The target was a DUF1064 domain-containing protein from Ligilactobacillus pobuzihii, possibly a single domain of it, and the binder was a 115-residue nanobody.

Target sequence: MLDGYRFDSQQEASFYRQFIRGKCQQVSVHRPIRIIEPYQLGGTDCKGHDYKPDFVVIDQSGRGHLIDVKNSFTGYGVKADARLRFALIQSTQNQPVEVVIPRKGWFWLKIMDTKKKFEPIKMTSLDYDIHDYIGQ

Starting nanobody: QVQLQESGGGLVQPGGSLRLSCAASGSISSDWFRGWYRQPPGKQREWVATIDDEGRIKYADSVKGRFAISRDNAKNTVYLQMNDLKPEDTAVYYCNARELLKPSWGQGTQVTVSS

The predicted pose of the binder on its target:
């Protein structure tokens, strides 16, 4: 455990250690976000559904980031159910999910589900505005 | 939409204390992060302290050990206890609340530290 957090993978722990720890105003780890409220289907109750990003971060400039750490951007790295959850949060809350692949001292950044191919970007810190890359 | 109202500012001598309050109208259960920021005269707004919905707290280095953020969910209110105040703490203090990651800001309360 690092700083009282439990990480699900070495990639998550690496991303936290390199880019979040001591470099952000705030972080939550594995924070569930409600993406589908519980609902009625005729007379029967149906469950709500959550999306759990790896990190929710307020960076040094006060910008918010939803971060999902992956090993790759391929179908093995980002499965169809993950892509659907990203699309739901992005469409219903207008909040990008920043998919990242950590390396030593830098990370790849990609927004999934864009119509025009989003080429991964090499980043060295979280101190960026995602809207510089996707528009306002 | 969350509306925020700061109070508790004023004039204080160096070494003194003030307690700022930030009342929110709306649901406190949607408070992801609450924070305090300040804008010194002629300078840009700077971060002071953040408290998350799990009670985790972070401070800017310039206020560590002197300021304490806390929250009272029953009153939808966040506080900033400011001790050992210095002239460089003079600023308009703003609170914020974030739904998901989008901030809402209060109108600000003036804190002046002067001998």
């Amino acid at each position: 455990m690092l700083d009282g957090y439990r990480f699900d993978s070495q990639q998550e722990a690496s991303f936290y250690r390199q880019f979040i720890r001591g470099k952000c105003q705030q972080v939550s780890v594995h924070r569930p976000i409600r993406i589908i409220e519980p609902y009625q289907l005729g007379g029967t109750d149906c469950k709500g559904h959550d999306y759990k990003p790896d990190f929710v971060v307020i960076d040094q400039s006060g910008r918010g980031h939803l971060i999902d750490v992956k090993n790759s951007f391929t179908g093995y790295g980002v499965k169809a159910d993950a892509r659907l959850r990203f699309a739901l949060i992005q469409s219903t809350q207008n909040q990008p999910v920043e998919v990242v692949i950590p390396r030593k001292g830098w990370f790849w950044l990609k927004i999934m589900d864009t119509k025009k191919k989003f080429e991964p970007i090499k980043m060295t810190s979280l101190d960026y505005d995602i809207h510089d890359y996707i528009g306002q | 939409q969350v509306q925020l109202q700061e109070s508790g500012g004023g004039l204080v001598q160096p070494g003194g204390s003030l307690r700022l309050s930030c009342a929110a109208s709306g649901s406190i259960s949607s408070d992801w992060f609450r924070g305090w920021y300040r804008q010194p005269p002629g300078k840009q707004r700077e971060w002071v302290a953040t408290i998350d919905d799990e009670g985790r707290i972070k401070y800017a280095d310039s206020v560590k050990g002197r300021f304490a953020i806390s929250r009272d969910n029953a009153k939808n209110t966040v506080y900033l206890q400011m001790n050992d105040l210095k002239p460089e703490d003079t600023a308009v203090y703003y609170c914020n609340a974030r739904e998901l990651l989008k901030p809402s800001w209060g109108q600000g309360t003036q804190v002046t530290v002067s001998s």

The site lay mainly on target strands, combining polar Gln25, Gln26 and Ser28 with hydrophobic Ile33, Val56, Ile58 and Leu66. Loop residues Tyr5, Arg31 and Gln95 and helical Gln93 completed it. Numbering runs sequentially along each chain, without antibody conventions. All structures and binding outcomes described here were computed, and none came from an assay.

## Round 1: W32Q and R98H

Against the target, the W32Q and R98H variant was predicted to perform far worse than the starting nanobody, the first working design. Binder Trp32 had rested on target Arg31 and Ile33, while binder Arg98 lay against target Ile58 and hydrogen-bonded to the Gly62 backbone. The variant could not be placed reliably, so its contacts were unknown, although losing the broad indole ring was a plausible cost.

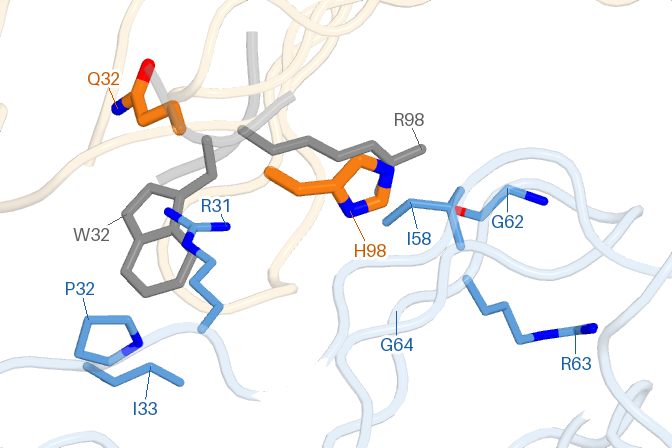
W32Q and R98H with target Arg31, Ile33, Ile58 and Gly62, showing old side chains in gray, new ones in orange and target residues in blue. Each close-up shows one of several predicted models, with close polar atoms joined by dashes; a bond that most other predictions lack is treated as absent in the text.

## Round 2: D31I and K102R

D31I with K102R may have made the binder more potent, according to the prediction, and both swaps were kept. Binder Ile31 only grazed target Arg31, as the aspartate had, and Arg102 lost the lysine's faint contact with target Gln93. Elsewhere, binder Phe33 reached target Ser28 and Leu100 reached Val56, while Leu101 left Leu66. Any benefit was probably indirect.

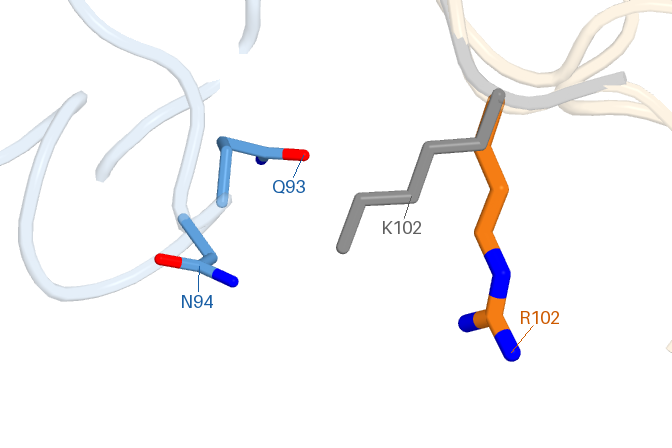
K102R with target Gln93 and Asn94.

## Round 3: F33Y and D52F

Per the model, F33Y with D52F probably lowered affinity sharply. Binder Phe33 had covered target Gln26, Ser28, Val56 and Ile58, and binder Asp52 had lain against Gln26. No dependable binding geometry emerged. Both swaps added bulk near target Gln26, so crowding was possible, but neither could be singled out.

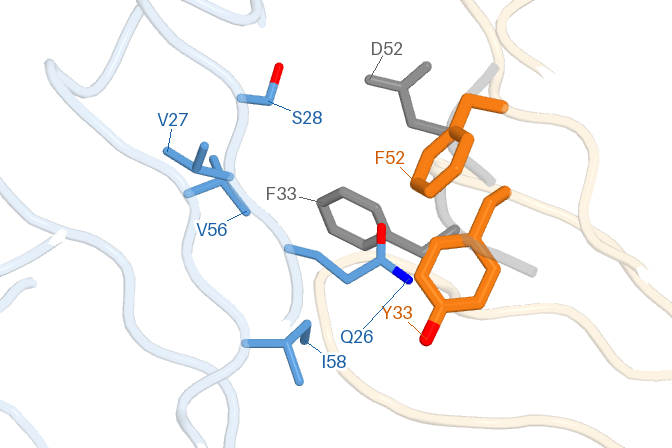
F33Y and D52F with target Gln26, Ser28, Val56 and Ile58.

## Round 4: F33A and L101Y

As for F33A and L101Y, the binder was predicted to end up binding worse. Binder Ala33 retained only a slight touch on target Ile58, and neighbouring Trp32 shifted toward the vacated surface. Binder Tyr101 met target Leu66 and hydrogen-bonded to Gln95, but gave up the leucine's contacts with Val56 and His65. The new bond apparently could not repay the lost hydrophobic cover.

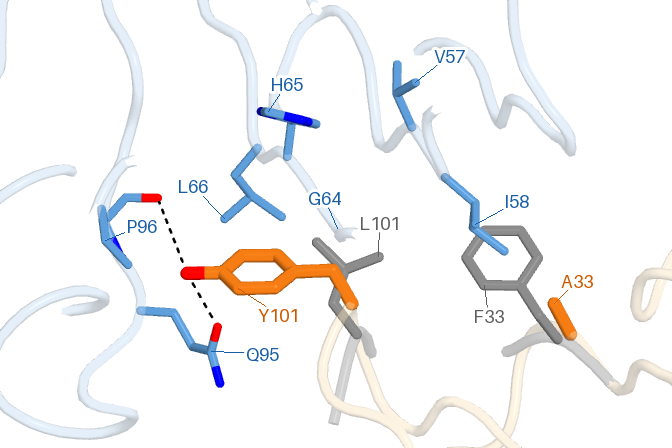
F33A and L101Y with target Ile58, Gly64, Leu66 and Gln95.

## Round 5: D53N and I57N

With D53N and I57N on the binder, predicted binding went up, and both joined the working design. Binder Asn53 still lay against target Arg31 but lacked the aspartate's salt bridge. Position 57 lost its marginal contact with target Gln26, while binder Lys58 gained one with Gln25. These changes did not readily explain the gain, though they suggested that the salt bridge was dispensable.

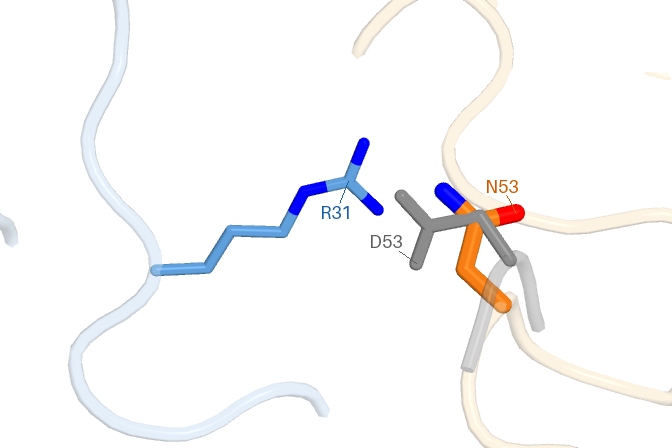
D53N with target Arg31.

## Round 6: N57A and K58N

The computed outcome for N57A and K58N, relative to the working design, was a gain, and both were carried forward. Binder position 57 made no lasting contact with either side chain. Binder Lys58 had simply leaned on target Gln25 and Gln26, whereas Asn58 hydrogen-bonded to the Gln25 backbone and to Gln26. A short amide, able to donate and accept hydrogen bonds, seemed well matched to this polar patch, although its effect was not isolated.

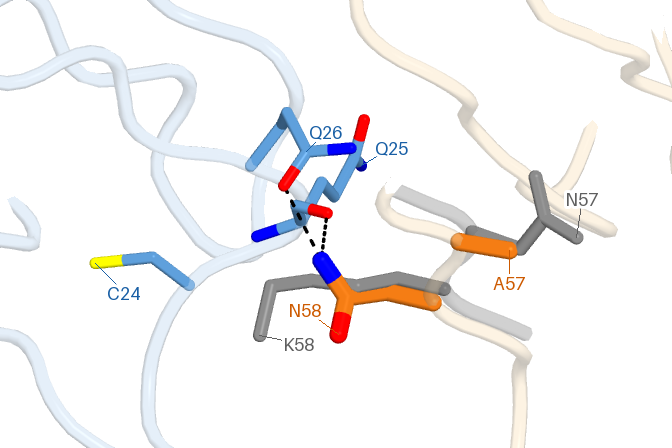
N57A and K58N with target Cys24, Gln25 and Gln26.

## Round 7: N58K and L100G

The N58K and L100G variant was predicted to perform far worse against the target than the working design. Restoring binder Lys58 removed the asparagine's hydrogen bonds, leaving plain contact with target Gln26. Binder Gly100, lacking a side chain, abandoned target Ile33 and Val56, and Trp32 lost Ser28 and Pro32. Polar and hydrophobic contacts disappeared together, and both losses may have mattered.

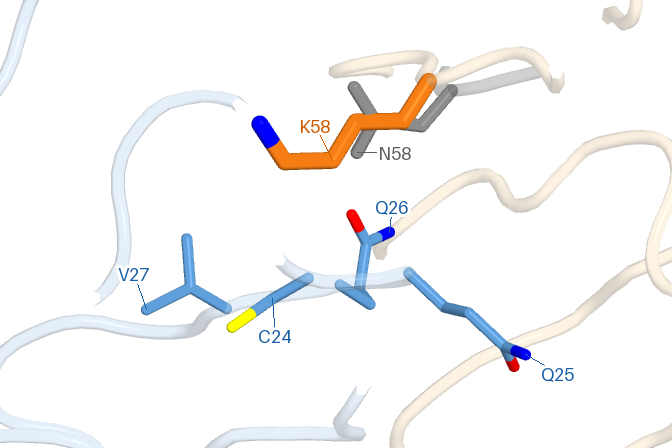
N58K with target Gln25, Gln26 and Val27.

## Round 8: L100E and L101P

In the model, L100E with L101P appeared to render the binder far less potent. Binder Glu100 touched target Ile33 and Gln93, while Pro101 kept Gly64 and met Leu66 and Gln95. Neither retained the leucines' contact with target Val56. A carboxylate beside hydrophobic residues is costly to strip of water, and proline may also have constrained the CDR3 loop.

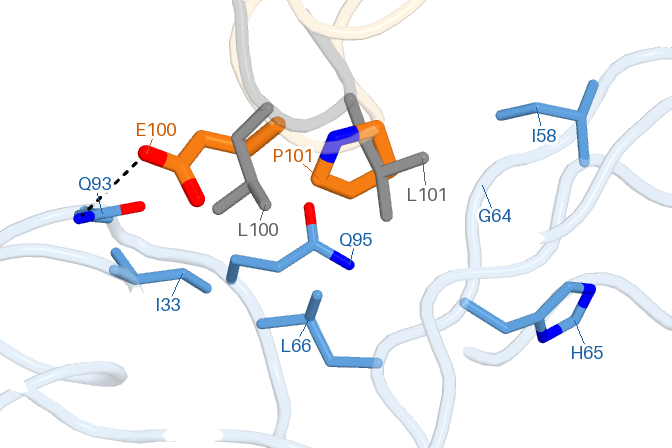
L100E and L101P with target Ile33, Gly64, Leu66, Gln93 and Gln95.

## Round 9: T50S and R56S

The model indicated that T50S with R56S probably lowered affinity. Binder Ser50 replaced the threonine's packing against target Gln26 with hydrogen bonds to that residue and the Gln25 backbone. Binder Ser56 kept the backbone bond to target Gln26 but lost Tyr5, and Trp32 slid from target Pro32 and Ile33 toward Gln26, Val27 and Ile58. The added hydrogen bonds seemingly did not offset the altered packing.

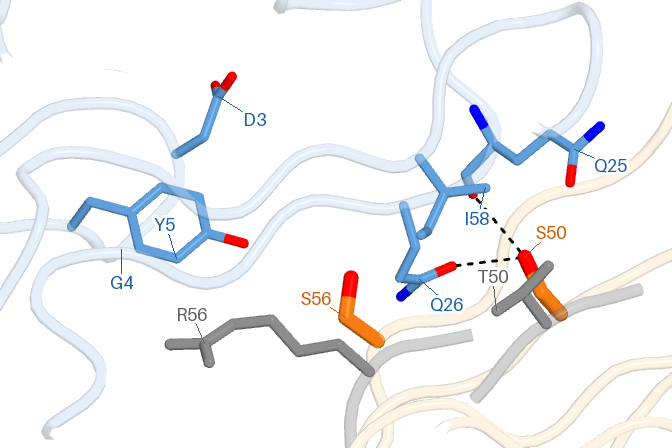
T50S and R56S with target Tyr5, Gln25 and Gln26.

## Round 10: D52E and L101N

As for D52E and L101N, the binder ended up with far weaker predicted binding. Binder Glu52 pressed against target Gln26, which the aspartate had only brushed. Binder Asn101 hydrogen-bonded to target Gln95 and the Gly64 backbone but left Val56 and His65, and Leu100 lost Ile33 and Val56. As in round 4, polar bonds at position 101 seemed a poor exchange for hydrophobic contact.

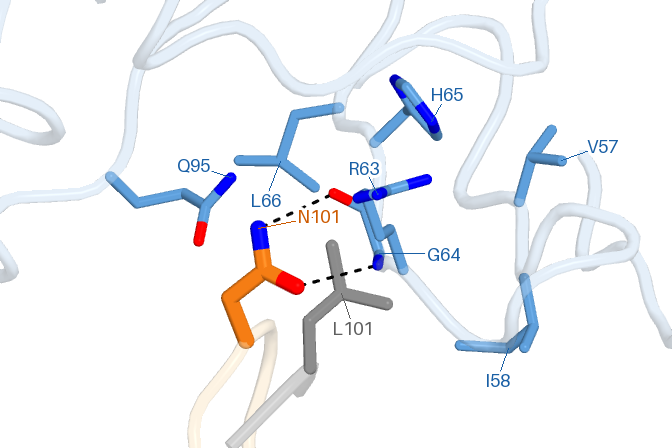
L101N with target Gly64, His65 and Gln95.

## Round 11: T50H and L100H

With T50H and L100H on the binder, computed binding fell steeply. The larger His50 extended beyond target Gln26 to Gln25 and Ile58. Binder His100 hydrogen-bonded to target Gln93 instead of covering Ile33 and Val56, and Trp32 shifted away from Ser28 and Pro32. The imidazole at position 100 probably suited the polar rim better than the hydrophobic centre, though bulk at position 50 may also have hurt.

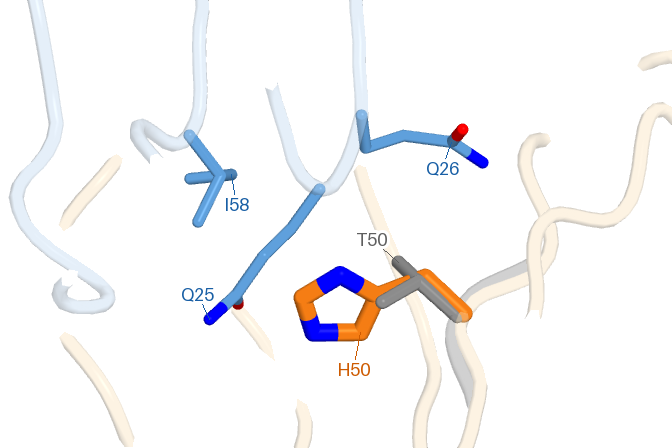
T50H with target Gln25, Gln26 and Ile58.

## Round 12: R56I and R98W

The predicted outcome for R56I and R98W was essentially a wash, and the working design stood. Binder Ile56 lost target Tyr5 but preserved the backbone bond to Gln26, which needs no particular side chain. Binder Trp98 still lay on target Ile58, without the arginine's bond to Gly62, and Leu101 gained Leu66 and Gln95. Neither arginine's charge appeared essential.

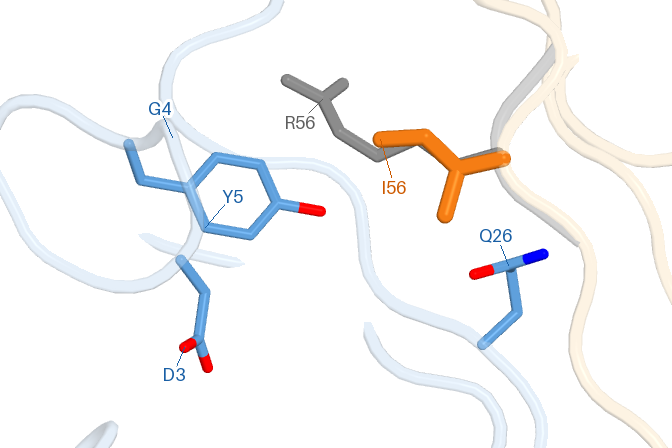
R56I with target Tyr5 and Gln26.

## Round 13: D52L and N58D

Against the target, the D52L and N58D variant was expected to perform far worse than the working design. Binder Asp52 had skimmed target Gln26 and Val27, while Asn58 had bonded to Gln25 and Gln26. The modelled arrangement was too uncertain to interpret. Aspartate lacks asparagine's hydrogen-bond donor, which offered one explanation, but every variant altering Asp52 had also fared badly.

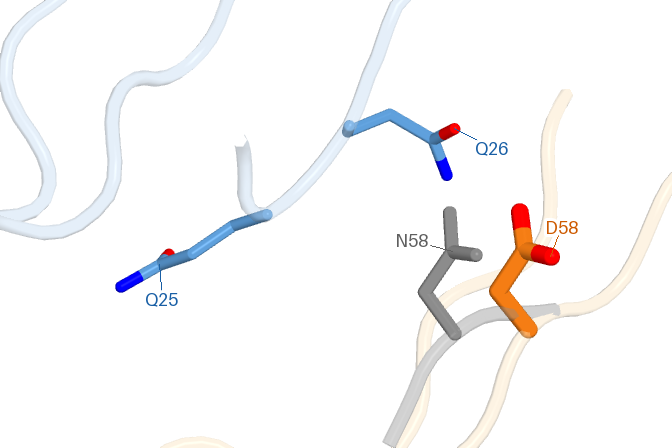
N58D with target Gln25 and Gln26.

## Round 14: F33L and L100M

F33L with L100M may have rendered the binder less potent, by the model's estimate. Binder Leu33 kept target Gln26 but lost the ring's reach to Val27, Ser28, Val56 and Ile58. Binder Met100 held target Ile33 and exchanged Val56 for Leu66 and Gln93. Both replacements were hydrophobic, which suggested that shape mattered as well as polarity.

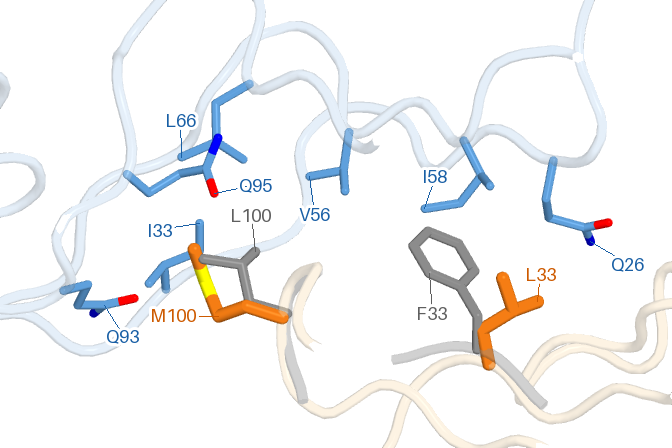
F33L and L100M with target Gln26, Ile33, Val56, Ile58 and Leu66.

## Round 15: I31A and F33Y

Per the model, I31A with F33Y probably cut affinity severely. Binder Ala31 lost a glancing contact with target Arg31. Binder Tyr33 retained target Gln26, Val56 and Ile58 and hydrogen-bonded to Ser28, but lost Val27. Meanwhile binder Trp32 left target Ser28 and Pro32, and Leu100 left Val56. The hydroxyl may have unsettled its neighbours, consistent with round 3, although tyrosine was never tried alone.

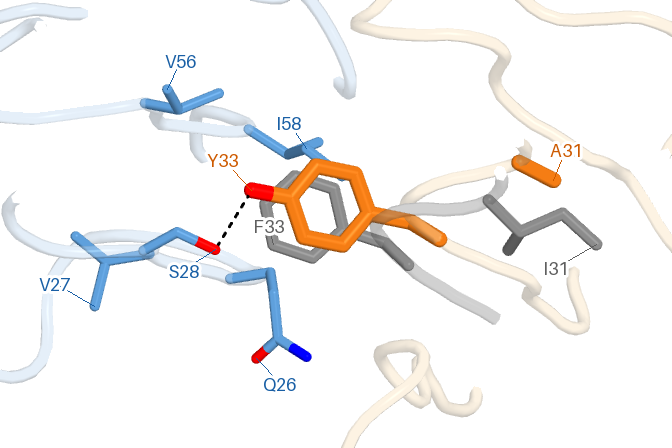
I31A and F33Y with target Gln26, Val27, Ser28, Val56 and Ile58.

## Round 16: N53D and R98W

As for N53D and R98W, the binder was predicted to bind about as well as before, and neither swap was kept. Binder Asp53 restored the salt bridge to target Arg31, which the asparagine had scarcely reached. Binder Trp98 again kept target Ile58 and lost the Gly62 bond, while Leu101 gained Leu66 and Gln95. The exposed charge pair probably added little, unless the swaps offset each other.

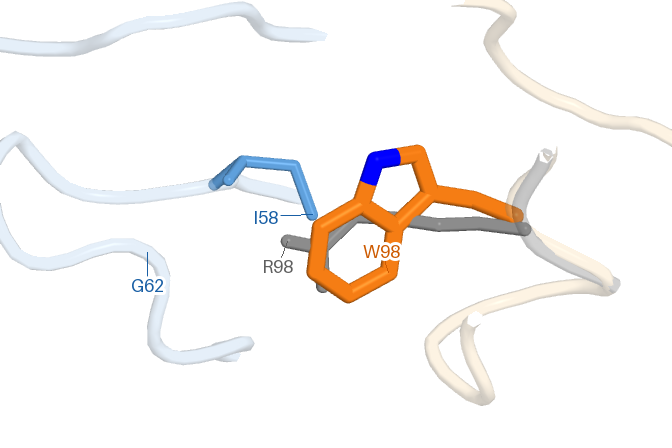
R98W with target Ile58 and Gly62.

## The final design and its interface

The best design was that of round 6, carrying D31I, D53N, I57A, K58N and K102R. It was predicted to bind far better than the starting nanobody, with a confidently modelled interface.

Final nanobody: QVQLQESGGGLVQPGGSLRLSCAASGSISSIWFRGWYRQPPGKQREWVATIDNEGRANYADSVKGRFAISRDNAKNTVYLQMNDLKPEDTAVYYCNARELLRPSWGQGTQVTVSS

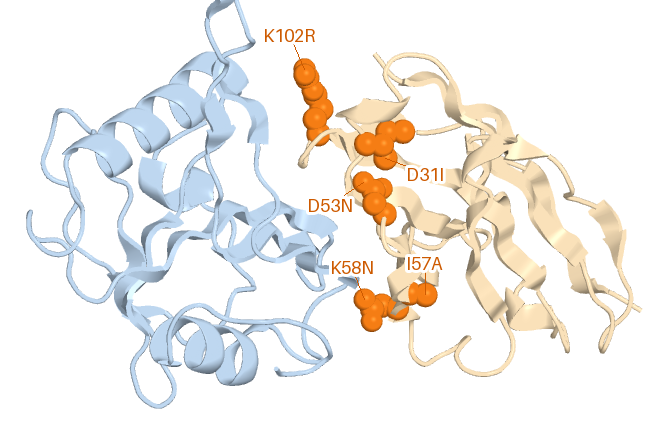
The final complex, with the target in pale blue, the binder in pale orange and side chains differing from the start as orange spheres.

Because swaps came in pairs, individual preferences remained inferences. The predictions favored a hydrophobic centre, with binder Trp32 spanning target Ser28, Arg31, Pro32, Ile33 and Val56, and Phe33 lying across Gln26, Val27, Ser28, Val56 and Ile58. Leucines at binder positions 100 and 101 completed the cover of target Val56, reaching Ile33 on one side and Gly64 and His65 on the other.

Around target Gln25 and Gln26, the predictions favored a neutral amide at binder position 58, supported by Tyr37, Trp47, Thr50 and a backbone bond from position 56, with Asp52 left in place. Binder position 98 tolerated arginine or tryptophan against target Ile58, and position 53 needed no charge. The predictions disfavored shrinking or adding polarity to the central aromatics and leucines, even when the replacement brought new hydrogen bonds.